# Designing a nanobody against 6-carboxy-5,6,7,8-tetrahydropterin synthase

Our target, 6-carboxy-5,6,7,8-tetrahydropterin synthase from Spirochaetota: MHSLMVKKDFIASHYLIGGDWGNESRPHAHRYVLELVLGGRTLNRHNYLVDIVEVEEVLTSLALRFKDKLLNELPEFEGQNPSIELFSRILCSAISERIAEVRISSLSVTLWENDSAWARYDISRE

Our starting nanobody, numbered sequentially along the chain: QVQLVESGGGLVQPGGSLRLSCAASGSIANARLTGWYRQAPGEQRESVASMTSRGNTGYADSVKGRFTISRDNAKNTVALQMNSLKPEDTAVYYCHAQYERRGRTVSYWGQGTQVTVSS

In silico complex, binder last:
């Protein structure tokens, strides 16, 4: 099993709904770090799992989508708390829709909201 | 529950063509990923061709330029056009569809159809 990790960071804001969260009920920013791990069993003729430039372009496009936004206002979150659990799923699903390489048998997105807290969502293509 | 039924397999001479079809009982348009896998005796199942919900396609290196995946959402079918067939393409071919349901991945597999390319 081969793995390739590519990461991208961006800043975005959110607030919590549906409870008494004090200051967390007001917009506040996080520096999110997105770590994408792509897995596969074989390499191509040139010993690559995937075209890393293509992967980096996908991550850049997604980072630009969310950068400097209030996540609560984006349709992806529609009325839901933009938790890193939900956000990691949204990101992993969006990446899976853009990468069709058959050598990729798994995708994993780990999303950090600070130095100590992350959530992960996994998609198996098998 | 989605049921997948493959058809179009058979015996063909090297250099020939076959078209596999996969009929689904549920909506193919709602699938996150659809595709074809194959398994030869004594080998691991391998992904041959895939199509994402956005229509992006991917192919195994061994079949690029010879195989084409397509999807007909109105007929709820996924097809694999296989041209310039070689003996090494001999395998059982499986249709696969993957959905996201309530935040979980759910996969469905067909029963498989035999493709034999005689040398």
């Amino acid at each position: 099993m081969h793995s390739l990790m590519v990461k991208k960071d961006f800043i975005a804001s959110h607030y919590l709904i549906g409870g008494d969260w004090g200051n967390e009920s007001r917009p506040h920013a996080h520096r999110y770090v997105l770590e994408l791990v792509l897995g596969g069993r074989t390499l191509n003729r040139h010993n690559y799992l995937v075209d890393i430039v293509e992967v980096e372009e996908v991550l850049t496009s997604l980072a630009l989508r969310f950068k400097d936004k209030l996540l609560n206002e984006l349709p992806e979150f529609e009325g839901q708390n933009p938790s890193i659990e939900l956000f990691s799923r949204i990101l992993c699903s969006a990446i899976s829709e853009r990468i069709a390489e058959v050598r990729i048998s798994s995708l994993s997105v780990t999303l950090w909201e600070n130095d100590s807290a992350w959530a992960r969502y996994d998609i198996s293509r098998e | 529950q989605v049921q997948l039924v493959e058809s179009g397999g058979g015996l063909v001479q090297p250099g020939g063509s076959l078209r596999l079809s996969c009929a689904a009982s549920g909506s193919i348009a709602n699938a996150r990923l659809t595709g074809w896998y194959r398994q030869a005796p004594g080998e691991q199942r391998e992904s041959v061709a895939s199509m994402t919900s956005r229509g992006n396609t991917g192919y195994a290196d061994s079949v690029k330029g010879r195989f084409t995946i397509s999807r007909d959402n109105a007929k709820n079918t996924v097809a694999l056009q296989m041209n310039s067939l070689k003996p090494e393409d001999t395998a059982v071919y499986y249709c696969h569809a993957q959905y996201e349901r309530r935040g979980r991945t759910v996969s469905y597999w067909g029963q498989g159809t035999q493709v034999t390319v005689s040398s």

Every structure and binding outcome here was computed rather than measured.

## Trial 1: R32G + Q98L

Let's begin with the binder's Arg32, in CDR1, which rested against target Ile123, and its Gln98, in CDR3, which hydrogen-bonded to the backbone of target Ser124. The calculation strongly favored replacing them, and this variant became the parent sequence.

Gly32 only grazed target Glu97, while Leu98 lay against target Arg125. Binder Thr105 now reached Ile123, and binder Glu100 traded a salt bridge with target Arg89 for a hydrogen bond to target Tyr121. Removing the long arginine may have let CDR3 settle against the target's strand, though we cannot separate the two substitutions.

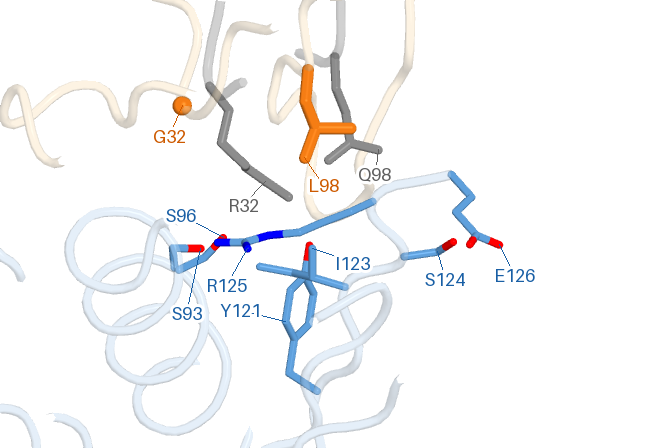
Q98L and R32G near target Ile123, Ser124 and Arg125, with old side chains gray, new ones orange and target residues blue. Dashes in these pictures mark polar contacts in a single prediction; only those that persist from model to model count as bonds in the text.

## Trial 2: S50E + T105V

In CDR2, Ser50 hydrogen-bonded to the backbone of target Ala100. In CDR3, Thr105 touched target Ile123 and bonded to the Ser124 backbone. Predicted binding was much weaker, with no reliable placement of the binder. Both substitutions removed a bonding hydroxyl, so either could have been responsible.

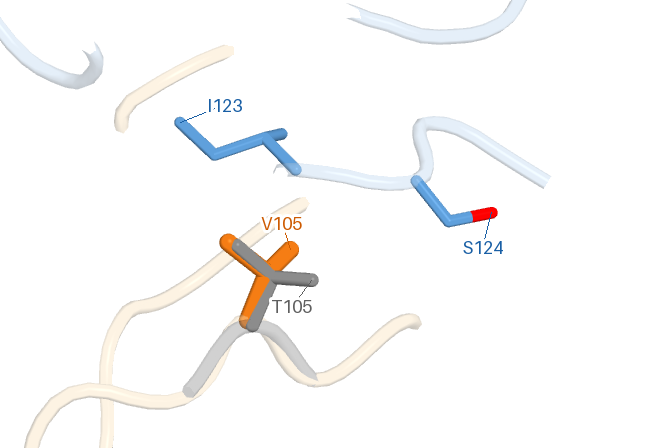
T105V, overlaid on the parent's pose, beside target Ile123 and Ser124.

## Trial 3: T52D + R54K

Staying with CDR2, Thr52 bonded to the backbone of target Glu97 and nestled against Glu97 and Ala100. Binder Arg54 leaned on target Glu97 and Arg98, despite sharing the latter's charge. This pair came out far behind in the prediction, without a dependable pose. An aspartate beside Glu97 might be repelled, although the lysine may also have mattered.

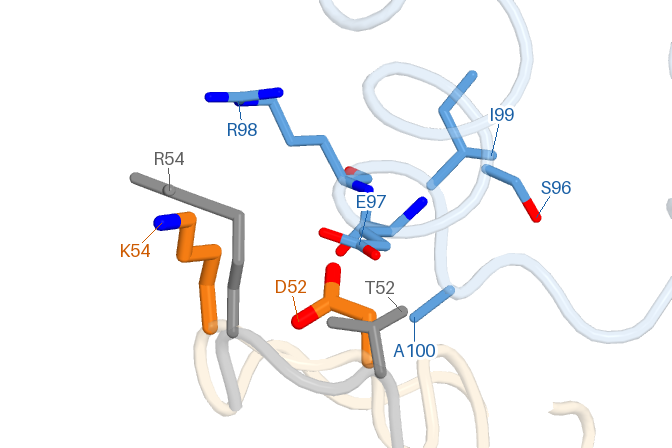
T52D and R54K beside target Glu97, Arg98 and Ala100.

## Trial 4: N56Y + R101Y + R104E + T105S

Here CDR2's Asn56 lay against target Arg98. In CDR3, Arg101 had no steady partner, Arg104 brushed target Tyr121, and Thr105 held Ile123 and the Ser124 backbone. Predicted binding was stronger, so all four substitutions entered the parent sequence.

Tyr56 kept the contact with Arg98, where an aromatic ring can offer a broad face to arginine. Tyr101 had no steady partner either, and Glu104 and Ser105 touched the strand only lightly. Binder Glu100 moved from Tyr121 to Ile123. Tyr56 was a plausible contributor, but so was shedding positive charge near an arginine-rich surface.

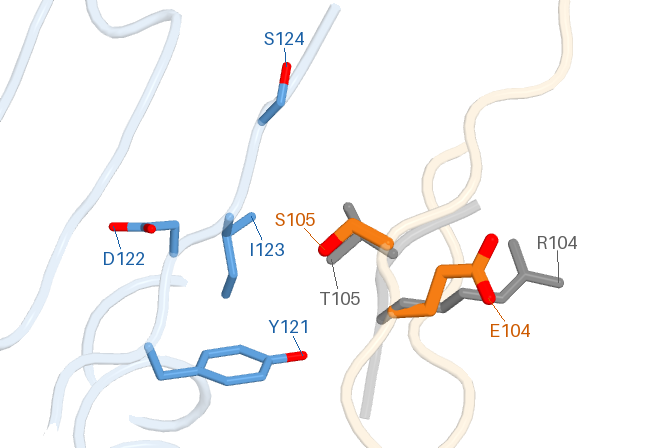
T105S and R104E along target Tyr121 to Ser124.

## Trial 5: L33F + Y56S + G58A + E100R

The binder's Leu33, in CDR1, touched target Arg125, and its Tyr56 covered Arg98. Gly58, in CDR2, skimmed target Ala100 and Val102, while binder Glu100 bonded to Ser93 and touched Ile123. The calculation heavily disfavored the set and found no convincing pose. Arg100 may have brought positive charge too near target Arg89, but any of the four could have contributed.

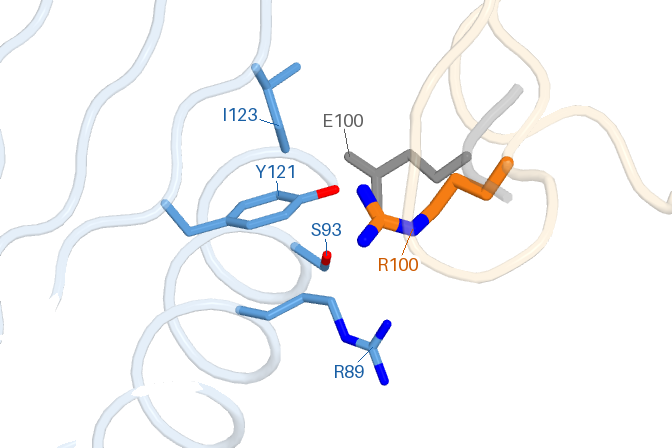
E100R, overlaid on the parent's pose, among target Arg89, Ser93, Tyr121 and Ile123.

## Trial 6: T52H + S53R + Y56L + S107R

In CDR2, Thr52 gripped target Glu97 and Ala100, Ser53 grazed Glu97, and Tyr56 met Arg98. Over in CDR3, Ser107 bonded to the backbone of target Glu126. The variant fell far behind in the prediction, and its position on the target was uncertain. Three side chains had grown, so crowding was one possible cause.

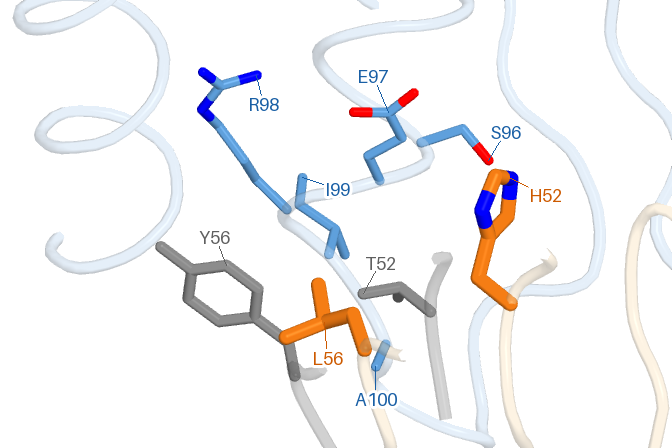
T52H and Y56L beside target Ser96 to Ala100.

## Trial 7: G32R + Y56N

Now consider two reversions: binder Gly32 had no steady contact, and Tyr56 rested on target Arg98. Restoring the original residues made predicted binding much weaker.

Yet Arg32 formed a salt bridge with target Glu97, binder Ser53 bonded to the same glutamate, and Asn56 bonded to the Arg98 backbone. Binder Glu100 left Ile123 for Tyr121. Notice that new polar bonds did not guarantee a gain, perhaps because they could not repay the lost packing.

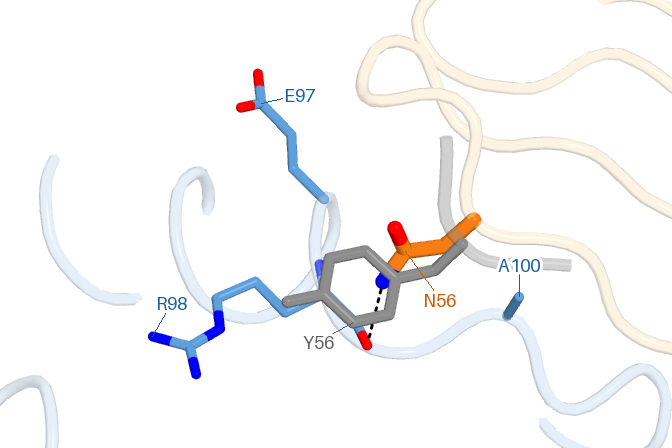
Y56N near target Glu97, Arg98 and Ala100.

## Trial 8: G32S + Y56N + E100I + S107N

Again, binder Gly32 was free and Tyr56 lay on target Arg98. Binder Glu100 touched Ser93 and Ile123, and Ser107 bonded to the Glu126 backbone. Predicted binding was essentially unchanged, and the parent sequence stayed.

Ser32 brushed the target's helix, Asn56 bonded to the Arg98 backbone, and Ile100 fitted against Ser93 and Ile123. Asn107 bonded to the backbones of both Ser124 and Glu126. Gains and losses may have canceled.

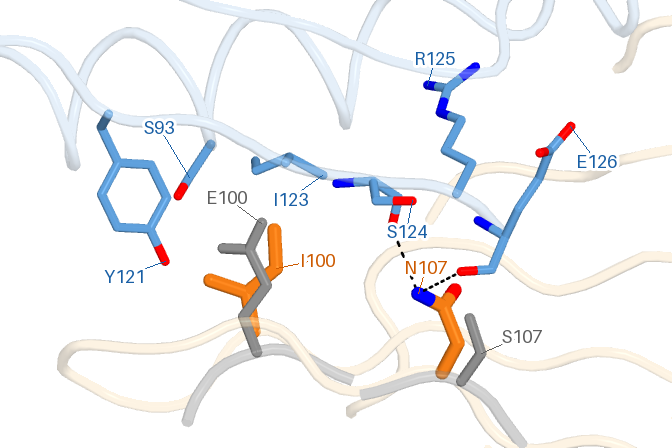
S107N and E100I with target Ser93, Ile123 and Ser124 to Glu126.

## Trial 9: T52Y + R54W

Back in CDR2, Thr52 sat against target Glu97 and Ala100, and Arg54 against Glu97 and Arg98. Two aromatics here were strongly disfavored by the calculation, which gave no trustworthy pose. The rings may have been too large for the end of the target's helix.

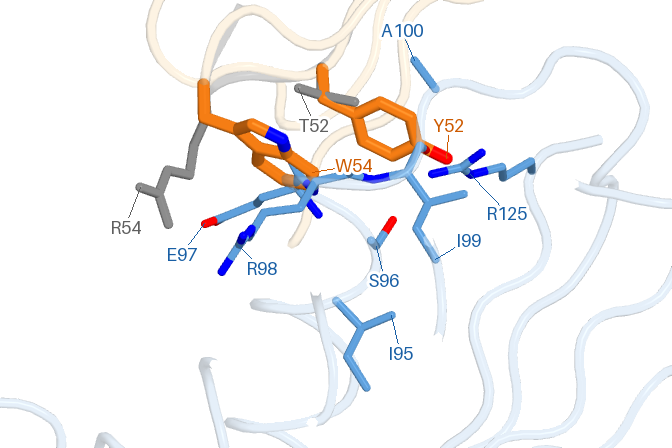
T52Y and R54W, overlaid on the parent's pose, near target Glu97, Arg98 and Ala100.

## Trial 10: Y56S

This time only binder Tyr56, the partner of target Arg98, was replaced. Serine came out behind in the prediction. It made just glancing contact with Arg98 and Ala100, which suggested that the ring's broad surface had been useful.

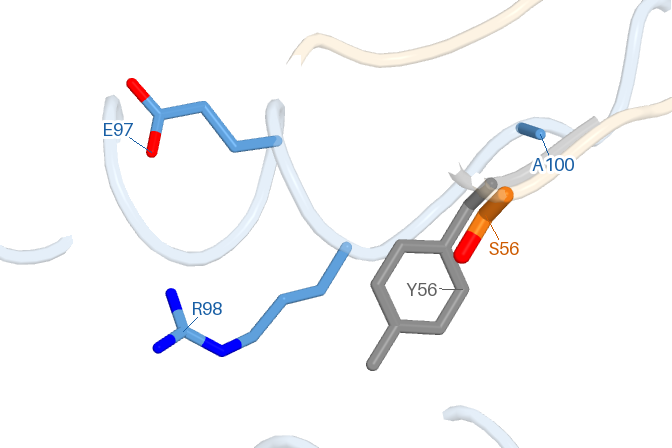
Y56S beside target Arg98 and Ala100.

## Trial 11: S53D + S105G

Both binder serines made light contacts, Ser53 with target Glu97 and Ser105 with the strand from Tyr121 to Ser124. Predicted binding became much weaker. Asp53 pressed against the like-charged Glu97, Gly105 had no steady partner, and binder Arg54 lost its packing on Arg98. Repulsion was a likely factor, though glycine may also have loosened CDR3.

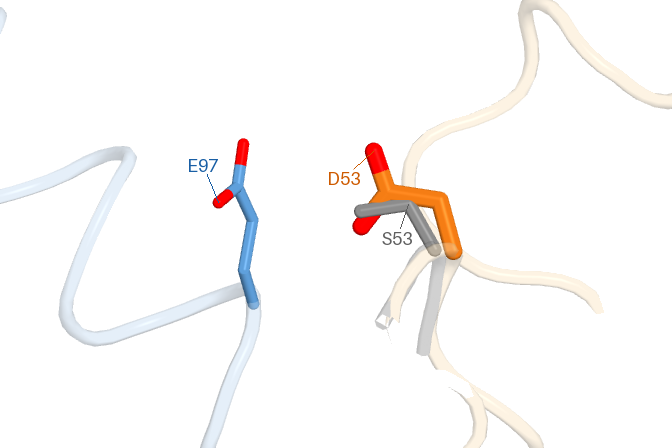
S53D next to target Glu97.

## Trial 12: Y56P + H96R + R102I + S107L

Binder Tyr56 covered target Arg98. Binder His96, at the base of CDR3, bonded to the Arg125 backbone, Arg102 grazed target Arg89, and Ser107 bonded to the Glu126 backbone. The calculation disfavored this combination.

Arg96 and Ile102 preserved the old contacts, but Pro56 scarcely reached Arg98, and Leu107 touched Glu126 without a hydrogen bond. Binder Lys64 also approached the like-charged target Arg103. Losing the ring and the bond could account for the decline.

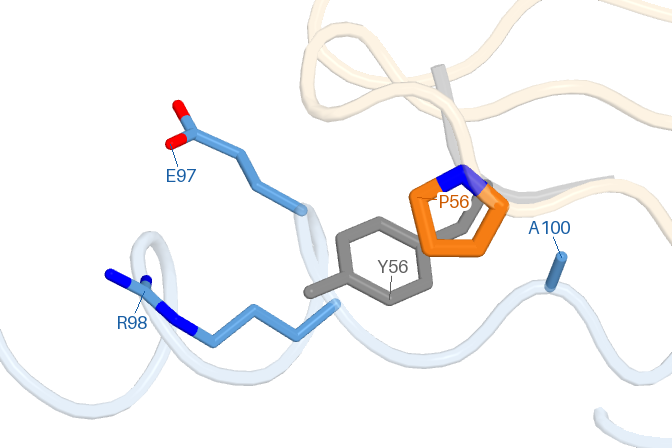
Y56P near target Glu97, Arg98 and Ala100.

## Trial 13: S107N

Next came binder Ser107 alone, with its bond to the backbone of target Glu126. Asparagine came out ahead in the prediction and joined the parent sequence.

Asn107 bonded to the backbones of Ser124 and Glu126 and lay against Arg125 and Glu126. Its amide can both donate and accept hydrogen bonds, which probably suited this exposed backbone. The gain came even though binder Arg54, Leu98 and Glu100 lost packing on target Arg98, Arg125 and Ile123, respectively.

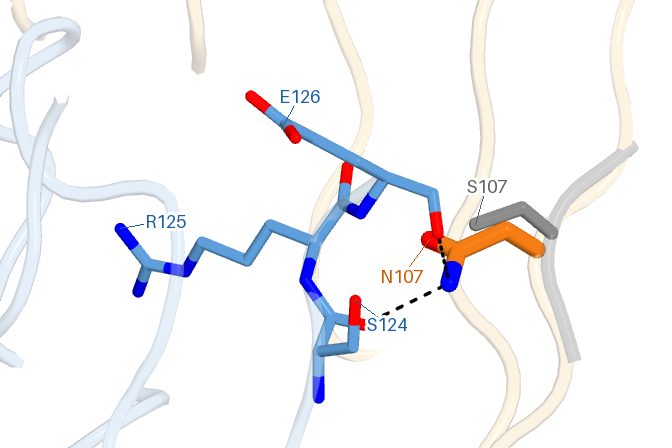
S107N alongside target Ser124, Arg125 and Glu126.

## Trial 14: G58F + G103S

Binder Gly58 skimmed target Ala100 and Val102, and Gly103, in CDR3, skimmed target Arg89 and Tyr121. With side chains added, predicted binding was far weaker and no clear pose emerged. Either glycine may have allowed a close approach or a turn that larger residues could not.

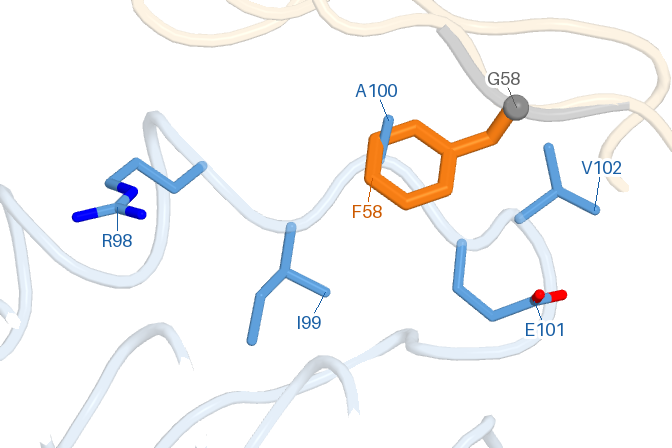
G58F, overlaid on the parent's pose, beside target Arg98 to Val102.

## Trial 15: T52K + H96Q

Both binder residues held the target's backbone, Thr52 at Glu97 and His96 at Arg125. The calculation strongly disfavored the pair and could not place the binder with confidence. Acidic, aromatic and basic replacements for Thr52 had now all fared badly. That pointed to a need for its compact shape, although it was never changed alone.

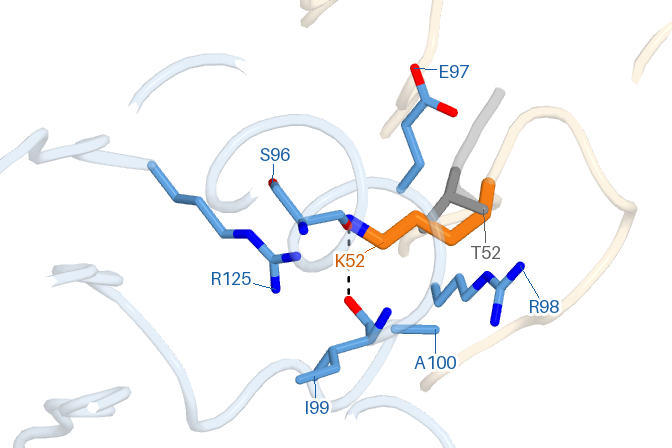
T52K near target Glu97 and Ala100.

## Trial 16: Y56L + G58R + L98M + Y101N

In the binder, Tyr56 met target Arg98, and Gly58 skimmed Ala100 and Val102. Leu98 lightly touched Ser96 and Ile123 to Arg125, while Tyr101 brushed Tyr121. The variant landed far behind in the prediction.

Leu56 lay against Arg98 and Ala100, Arg58 formed a salt bridge with target Glu54, Met98 met Ile123 and Arg125, and Asn101 had no steady partner. Binder Glu104 lost its backbone bond to Tyr121, and Trp109 left Glu126. These contacts did not readily explain so large a drop.

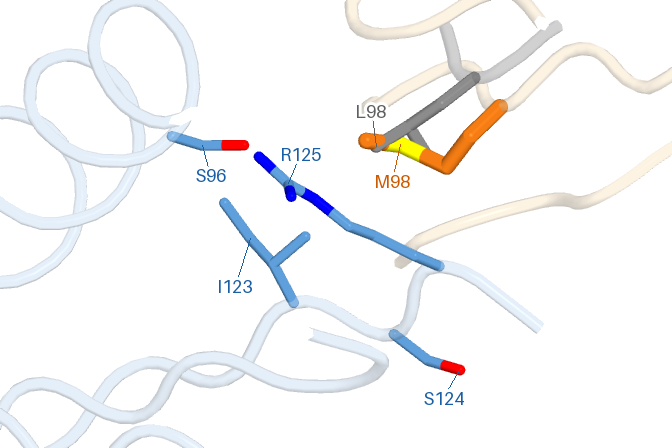
L98M among target Ser96, Ile123, Ser124 and Arg125.

## What this target wants from a binder

The best design came from trial 13 and carried R32G + N56Y + Q98L + R101Y + R104E + T105S + S107N. Its predicted binding was much stronger than at the start, with a confidently modelled interface.

Its sequence: QVQLVESGGGLVQPGGSLRLSCAASGSIANAGLTGWYRQAPGEQRESVASMTSRGYTGYADSVKGRFTISRDNAKNTVALQMNSLKPEDTAVYYCHALYEYRGESVNYWGQGTQVTVSS

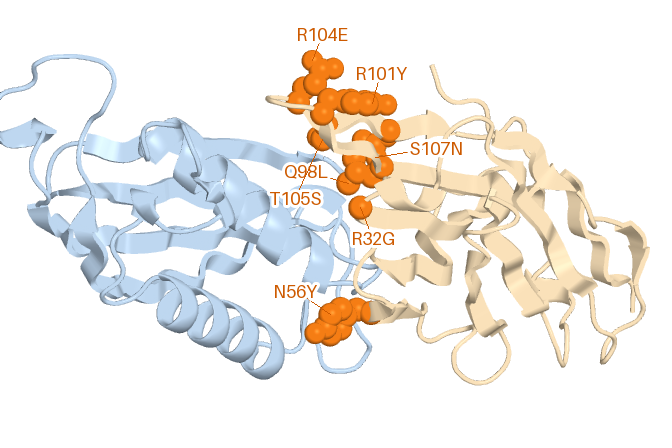
The whole final complex, with the target pale blue, the binder pale orange and side chains that differ from the start as orange spheres.

So what did the predictions favor? First, polar groups that reached the target's backbone. Binder Tyr37 and His96 bonded to Arg125, Asn107 to Ser124 and Glu126, Ser50 to Ala100, and Thr52 to Glu97, while Glu104 used its own backbone to hold Tyr121. Of these, only the amide at 107 was shown to help on its own.

Second, they favored a broad aromatic side chain at binder position 56, against target Arg98. Around it, the modelled interface kept binder Leu33 on Arg125, Trp109 on Glu126, Ser47 on Val102 and Glu100 on Ser93, with a salt bridge from Asp61 to target Arg103.

Finally, they favored small residues at binder positions 32, 52 and 58, and disfavored designs with acids at 52 or 53, beside target Glu97. Those lessons came from combined substitutions, so hold them more loosely. Avoid trading a close fit for a new salt bridge, because both variants whose new arginine made one came out far behind in the prediction.